User: The target is a copper amine oxidase-like N-terminal domain-containing protein from Armatimonadota.

Target sequence: MKALVLAAIALSSVAMAGGEYPLVKVNGKPVEFKGTQPHTIVGRVMVPVRGVFEAIGAYVEYNPVNHRVTARRANEEIDLGLGDKLAHRNGAEIELDVAPLTIEGRMMVPLRFIAESLGATVDYVKDTRTVEITTNENIPGVKQPPR

Starting minibinder: SQIVSLTDPNGTKVEIEVTENDDGETFDLEAKVDGRPAKAYNGFNPKTRILTVAIIAEDGATLLAELKKLEQ

A model of the two together, with the target as the first chain:
């Protein structure tokens, strides 16, 4: 048995009423989440890694050995990992507001920052509690990788 | 296991009981916010040794803690 020693280095909080999950649409089409739903954590929408990014036309590869995800769309490539606030966009470091987490066995990632990094536009519609994602399907010179 | 106690600027008190699994890289959590049970989830970065903990209180408030796993 090894002794565990943890030191707290940060705490942030957001007071919110209600526990409803946000809805997500891509190009006007709802994304269905089977099992783990999107969560809002300190003001950031976290989603299961595959469903939303595949709906925006990104190819997602997951390495279960190191728990890292690569997502590619158009000329954009993003690499991110469980517990790591440092993602990469085309090799350049990007700091996430919330590190990816495991919720109910699914890797959850910050939706807005990642979708915008892959070239999508993200709008939040408060009246319907909906994140609306719009992709630009006409980006010149980009090959879509096979599924 | 270890209990980590934190207080945010508004005086909200958080207790996180962290149990390290045998792999040294996965963790089981039990959390309380102001003495009431809360949901807790995590992600661990073995390179930085930072454990990120998301906490969801009964009233829907959310908290995010970063805990550094110190070398023994």

All structures and outcomes here are computed, and none comes from a binding measurement.

What does the binder mutation L64M in strand 6 do?

Reply: It is predicted to be neutral, so the starting design remains the parent. Like leucine, methionine lies against target V42 and V98, and its backbone still hydrogen-bonds to target S12. Binder I56 loses its contact with target I41, at no apparent cost. Either hydrophobic side chain seems to serve here.

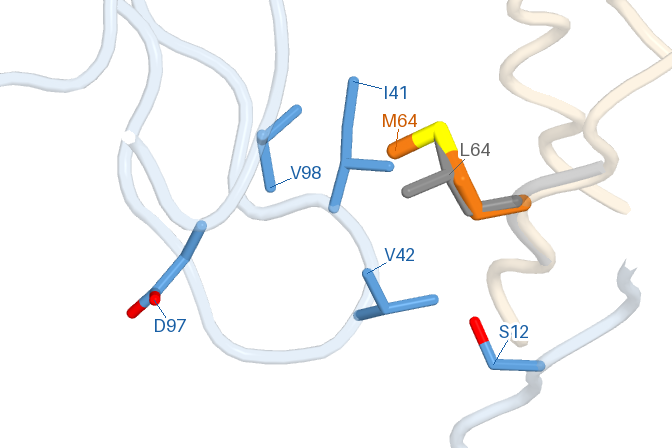
L64M is shown with target S12, I41, V42, D97 and V98, with the old side chain in gray, the new one in orange and target residues in blue. In every panel, a dashed line is a polar contact in that particular model; some don't hold up in repeat predictions, and the text doesn't count them.

User: What about Y41Q, in strand 4?

Reply: This variant is far less likely to bind, by the model. In the parent, binder Y41 rests against target I103. With glutamine, the binder cannot be placed reliably, so there are no new contacts to compare. A flexible polar amide is probably a poor substitute for an aromatic ring covering an isoleucine.

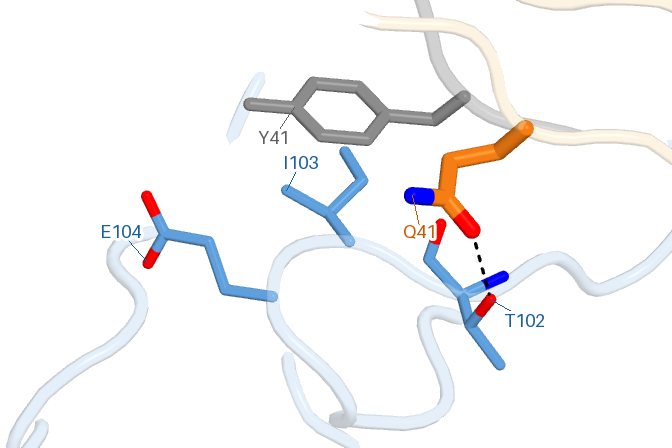
Y41Q is shown near target T102, I103 and E104.

User: And Q72M, at the binder's C-terminus?

Reply: It is computed to be unfavorable. The glutamine touches target A3, whereas methionine meets target V5 instead. Pairing methionine with valine looks reasonable chemically, so the contacts leave the decline unexplained. The parent keeps Q72.

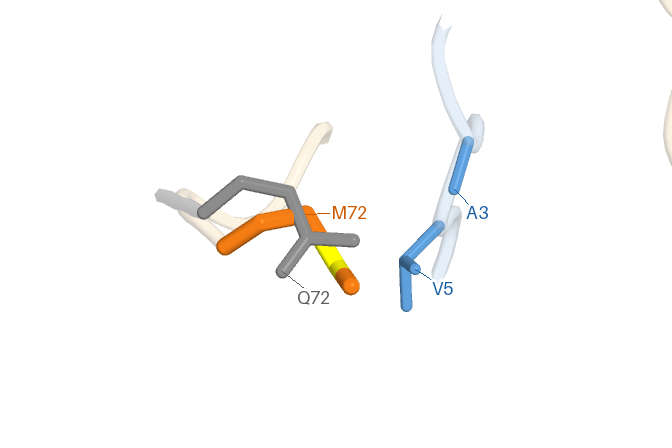
Q72M is shown beside target A3 and V5.

User: How does L70E, in the same terminal loop, fare?

Reply: It is expected to enhance affinity, and this variant becomes the parent. Glutamate keeps the leucine's backbone hydrogen bond and packing with target V5 but gives up the contact with target A7. No new interaction accounts for the gain. One possibility is that the position is partly exposed to water, where a charged side chain is more comfortable.

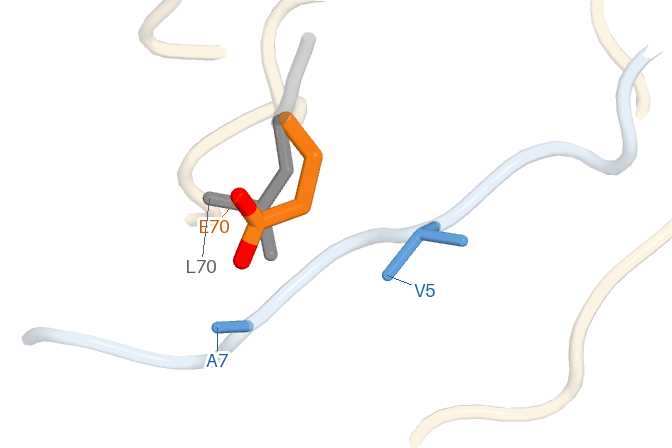
L70E is shown with target V5 and A7.

User: What happens with Y41K+G43M+L63S?

Reply: The combination is predicted to be strongly deleterious, and no dependable binding arrangement emerges. In the parent, binder Y41 covers target I103, binder G43 only grazes target L82, G83, P100 and L101, and binder L63 lies against target L11 and S13. The variant strips hydrophobic surface from two sites and adds bulk at the glycine. Losing the tyrosine might be enough, given Y41Q, but the three effects cannot be separated.

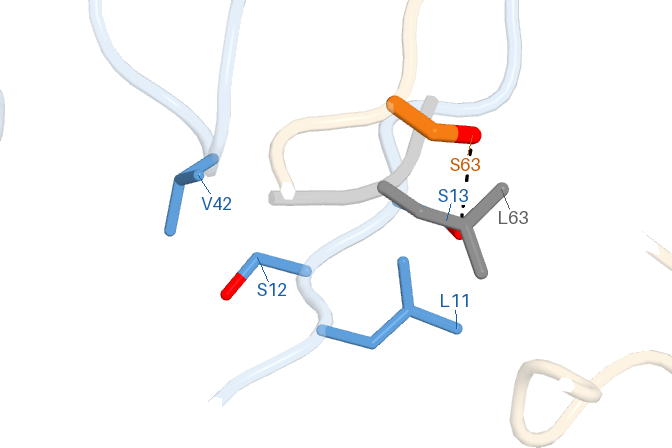
L63S is shown with target L11, S12, S13 and V42.

User: What does G43L+G60L+A65I do to the parent?

Reply: The model makes it much less likely to bind and cannot settle on a docked structure. All three original residues are small and make only glancing contact: binder G43 with the patch around target G83 and P100, binder G60 with target M16 and G18, and binder A65 with target A10 and L11. Light contact need not mean spare room. Larger side chains may crowd the interface or strain the binder's fold, though no single mutation can be blamed.

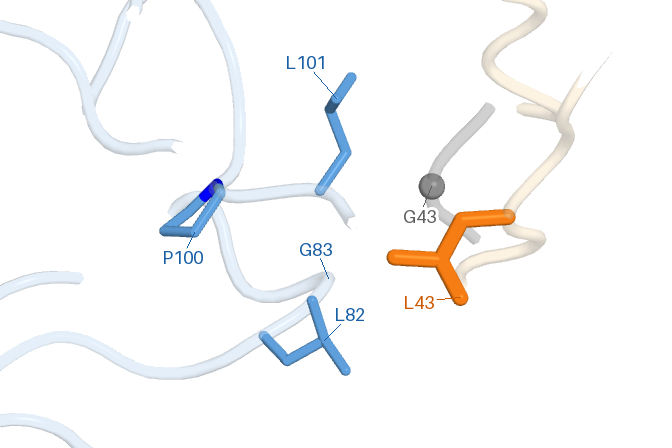
G43L is shown near target L82, G83, P100 and L101.

User: What is the prediction for E20Q+A54L+E70I?

Reply: It is computed to be highly unfavorable, leaving the binder's placement uncertain. In the parent, binder E20 meets target L4, binder A54 in strand 5 meets target I41, and binder E70 pairs with target V5. The variant removes two negative charges and enlarges the alanine. Crowding at target I41 is plausible, as is losing the benefit of E70, but neither is tested alone.

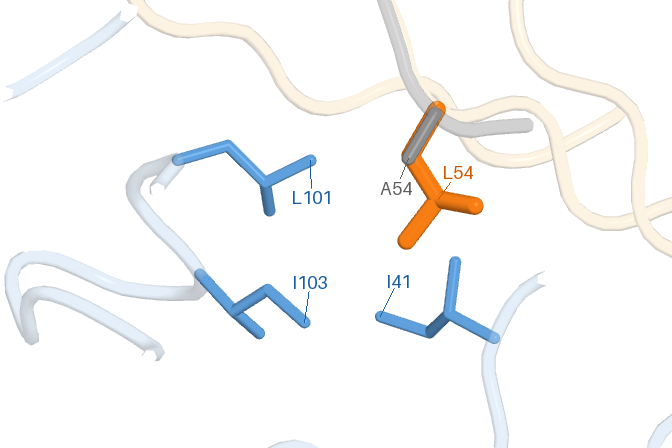
A54L is shown with target I41, L101 and I103.

User: How about D8T+G60F+A65Y?

Reply: The modelled interface deteriorates sharply. Binder D8 in strand 1 hydrogen-bonds to target S13 and touches target L11, while threonine holds no consistent contact. Binder F60 reaches target G18 and G19, and binder Y65 leans on target L11.

Other contacts shift too. Binder K39 gains target I103, and binder Y41 gains packing and a hydrogen bond with target H39. Meanwhile, binder L6 loses target A8 and L11, and binder N45 loses target G83. The two rings may be pushing the partners out of their earlier fit, although D8T could also contribute. New contacts do not guarantee a better design.

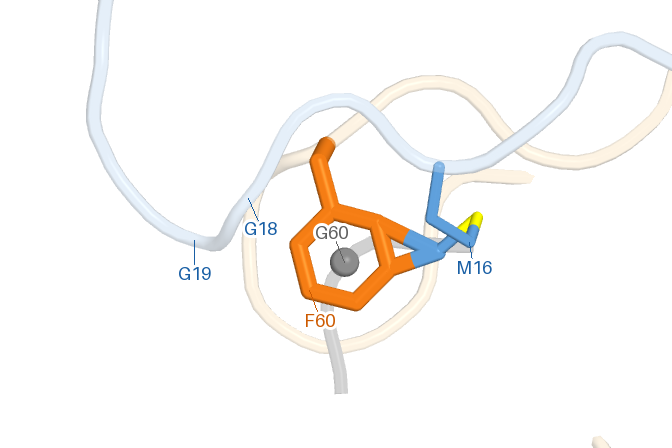
G60F is shown with target M16, G18 and G19, with the old binder superimposed on the new pose.

User: What does L63F do by itself?

Reply: Expected affinity is about the same, and the parent stays. Binder L63 touches target L11 and S13, whereas phenylalanine retains only the serine contact. This strand 6 position seems to accept a ring without profiting from it.

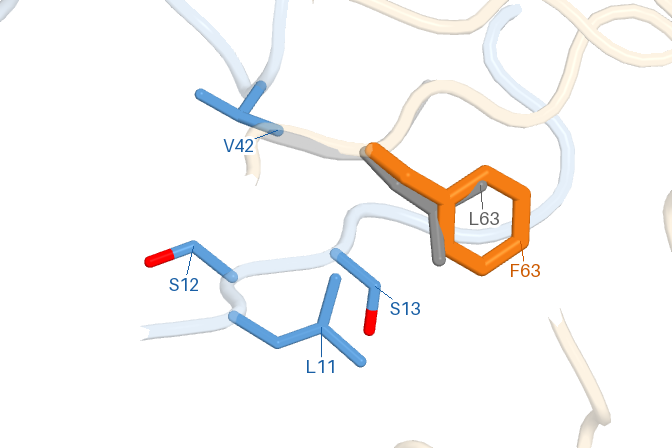
L63F is shown with target L11, S12, S13 and V42.

User: And in the combination D8E+E20T+L63F?

Reply: That is predicted to be neutral as well, and it is not carried forward. Binder E8 preserves the hydrogen bond to target S13, though it loses the aspartate's packing against target L11 and S13. Binder T20 no longer holds target L4, and binder F63 again touches only target S13. This suggests that either acid can serve at position 8 and that the contact from position 20 is dispensable in this setting.

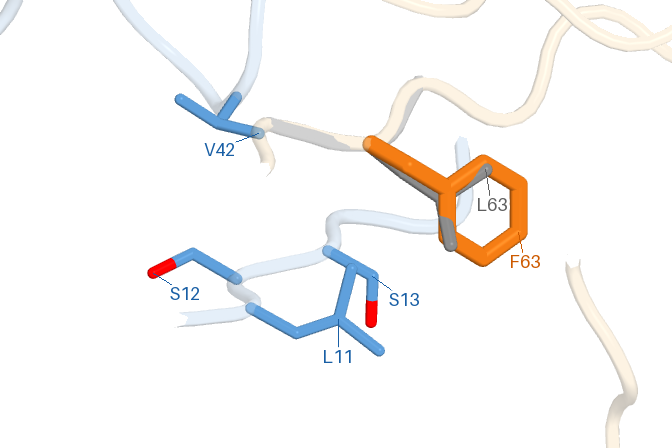
L63F, as part of the triple variant, is shown beside target L11, S12, S13 and V42.

User: What comes of T52M+L63F+L64W?

Reply: The modelled interface improves, and the new parent carries these three mutations along with L70E. Binder T52 in strand 5 touches target A99 and L101; methionine keeps A99, leaves L101 and reaches target G83 and K85. Binder W64 retains the backbone bond to target S12 and the contacts with target V42 and V98, and it extends to target A99 and L101. Binder F63 now touches both target L11 and S13, as leucine does.

The larger side chains probably cover this mostly nonpolar patch more fully. Since L63F alone is neutral, T52M and L64W are the likelier contributors, but neither can be credited individually.

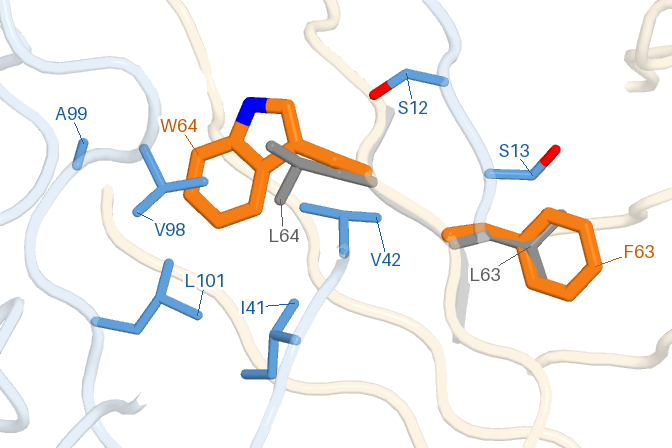
L64W and L63F are shown with target S12, S13, I41, V42, V98, A99 and L101.

User: What about D59N, in the loop before strand 6?

Reply: The model finds it about as likely to bind as the parent, which keeps D59. Aspartate and asparagine both just brush target M16, so the charge appears to matter little at this edge of the interface.

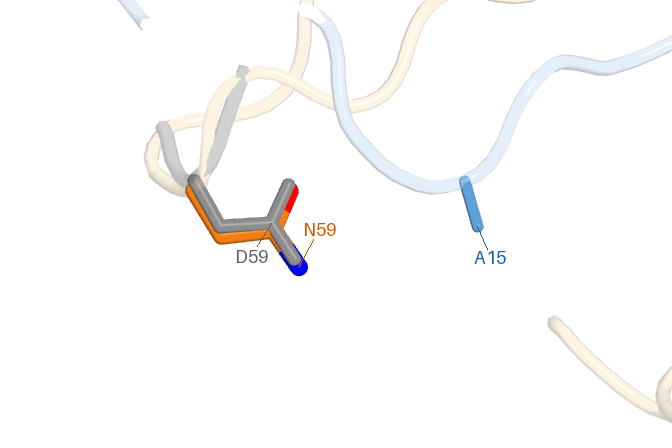
D59N is shown near target A15.

User: And E66Q, in strand 6?

Reply: It is expected to reduce affinity greatly. Glutamine keeps the backbone hydrogen bonds and packing with target I9 and A10, but binder E66's salt bridge to target K85 disappears. Binder W64 also trades its contact with target A99 for one with target I41. Because the two side chains are so similar in size, the lost charge pairing is the most likely cause. Unlike binder D59, this acid has a positive partner on the target.

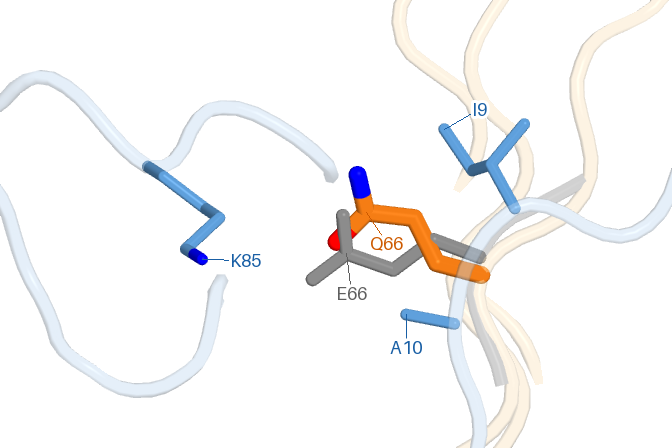
E66Q is shown with target I9, A10 and K85.

User: How does Q2E+L6M+Y41R turn out?

Reply: It is computed to be very unfavorable, with no trustworthy model of the complex. In the parent's strand 1, binder Q2 touches target V5 and L6 and hydrogen-bonds to the latter's backbone, while binder L6 lies against target A8 and L11. Glutamate lacks glutamine's hydrogen-bond donor, which may matter. Arginine also replaces the ring over target I103, and the result fits the other Y41 replacements without isolating that mutation.

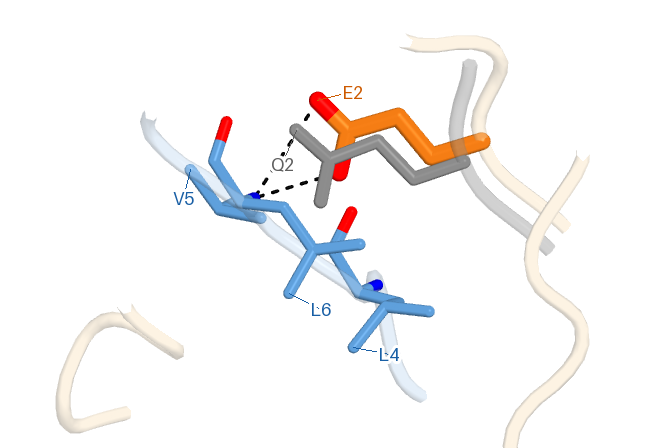
Q2E is shown with target L4, V5 and L6.

User: What is the effect of L6I+D8N+A54G?

Reply: A large drop in affinity is predicted, and the binder's position on the target is unresolved. Isoleucine changes the branching of binder L6, which meets target A8 and L11. Asparagine removes the charge from binder D8, the partner of target S13. Glycine deletes the methyl group that binder A54 sets against target I41 and may loosen the strand. Any of these small changes could be responsible.

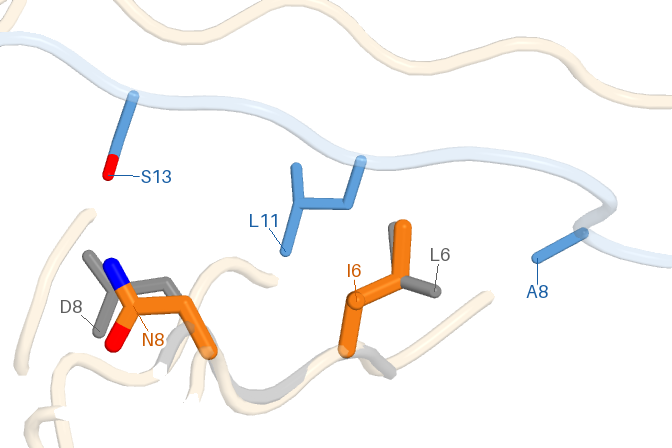
L6I and D8N are shown with target A8, L11 and S13, with the variant superimposed on the earlier design's pose.

User: And F44V, in strand 4?

Reply: This mutation is predicted to be deleterious, so the parent keeps F44. Both side chains make only marginal contact with target L82 and G83, which does not explain the loss. The ring may instead support the binder's own structure.

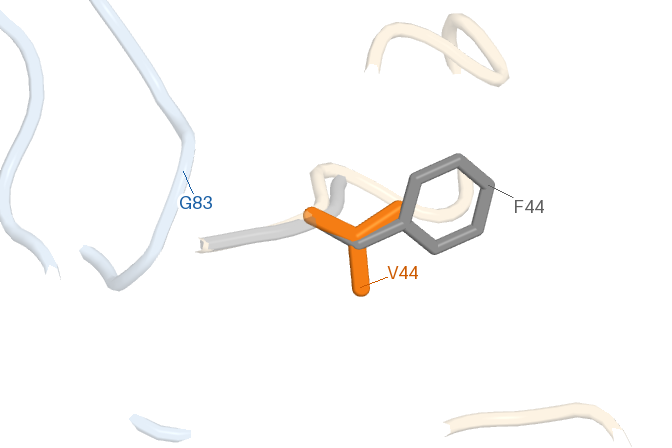
F44V is shown near target G83.

User: Which design is best overall?

Reply: The variant carrying T52M+L63F+L64W+L70E is far more likely to bind than the starting design, by the model, and its interface is predicted with confidence.

Its sequence is: SQIVSLTDPNGTKVEIEVTENDDGETFDLEAKVDGRPAKAYNGFNPKTRILMVAIIAEDGATFWAELKKEEQ

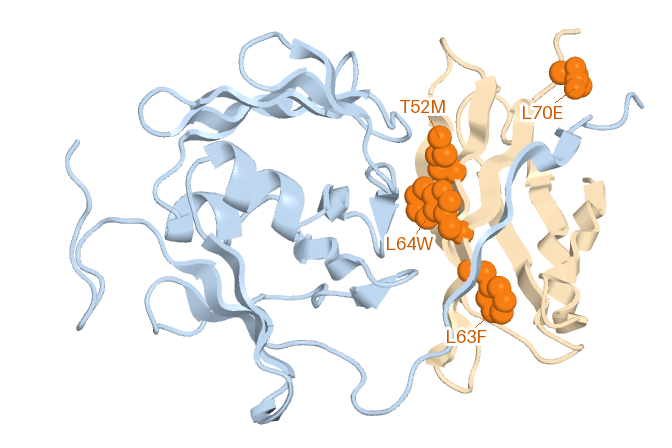
The final complex is shown with the target in pale blue, the binder in pale orange and the side chains that differ from the start as orange spheres.

User: What does this target want from a binder?

Reply: The predictions favor an extended strand that pairs with the target's N-terminal segment. Binder T62, W64, E66, K68 and E70 make backbone hydrogen bonds along target V5 to V14, and binder N42 adds a separate one to target T102.

Among side chains, the clearest preferences are glutamate at binder position 66, opposite target K85, and tyrosine at 41, against target I103. Methionine at 52 and tryptophan at 64 are favored as a set with F63, the first two covering the patch around target V98, A99 and L101. Position 63 accepts leucine or phenylalanine, and position 70 prefers glutamate to leucine.

The predictions argue against neutralizing binder E66, replacing Y41 with a flexible polar or charged residue, shrinking F44 to valine or putting methionine at 72. With less certainty, because the evidence comes from combined mutations, they favor leucine at binder position 6, an acid at 8, alanine at 54, and no added bulk at G43, G60 and A65.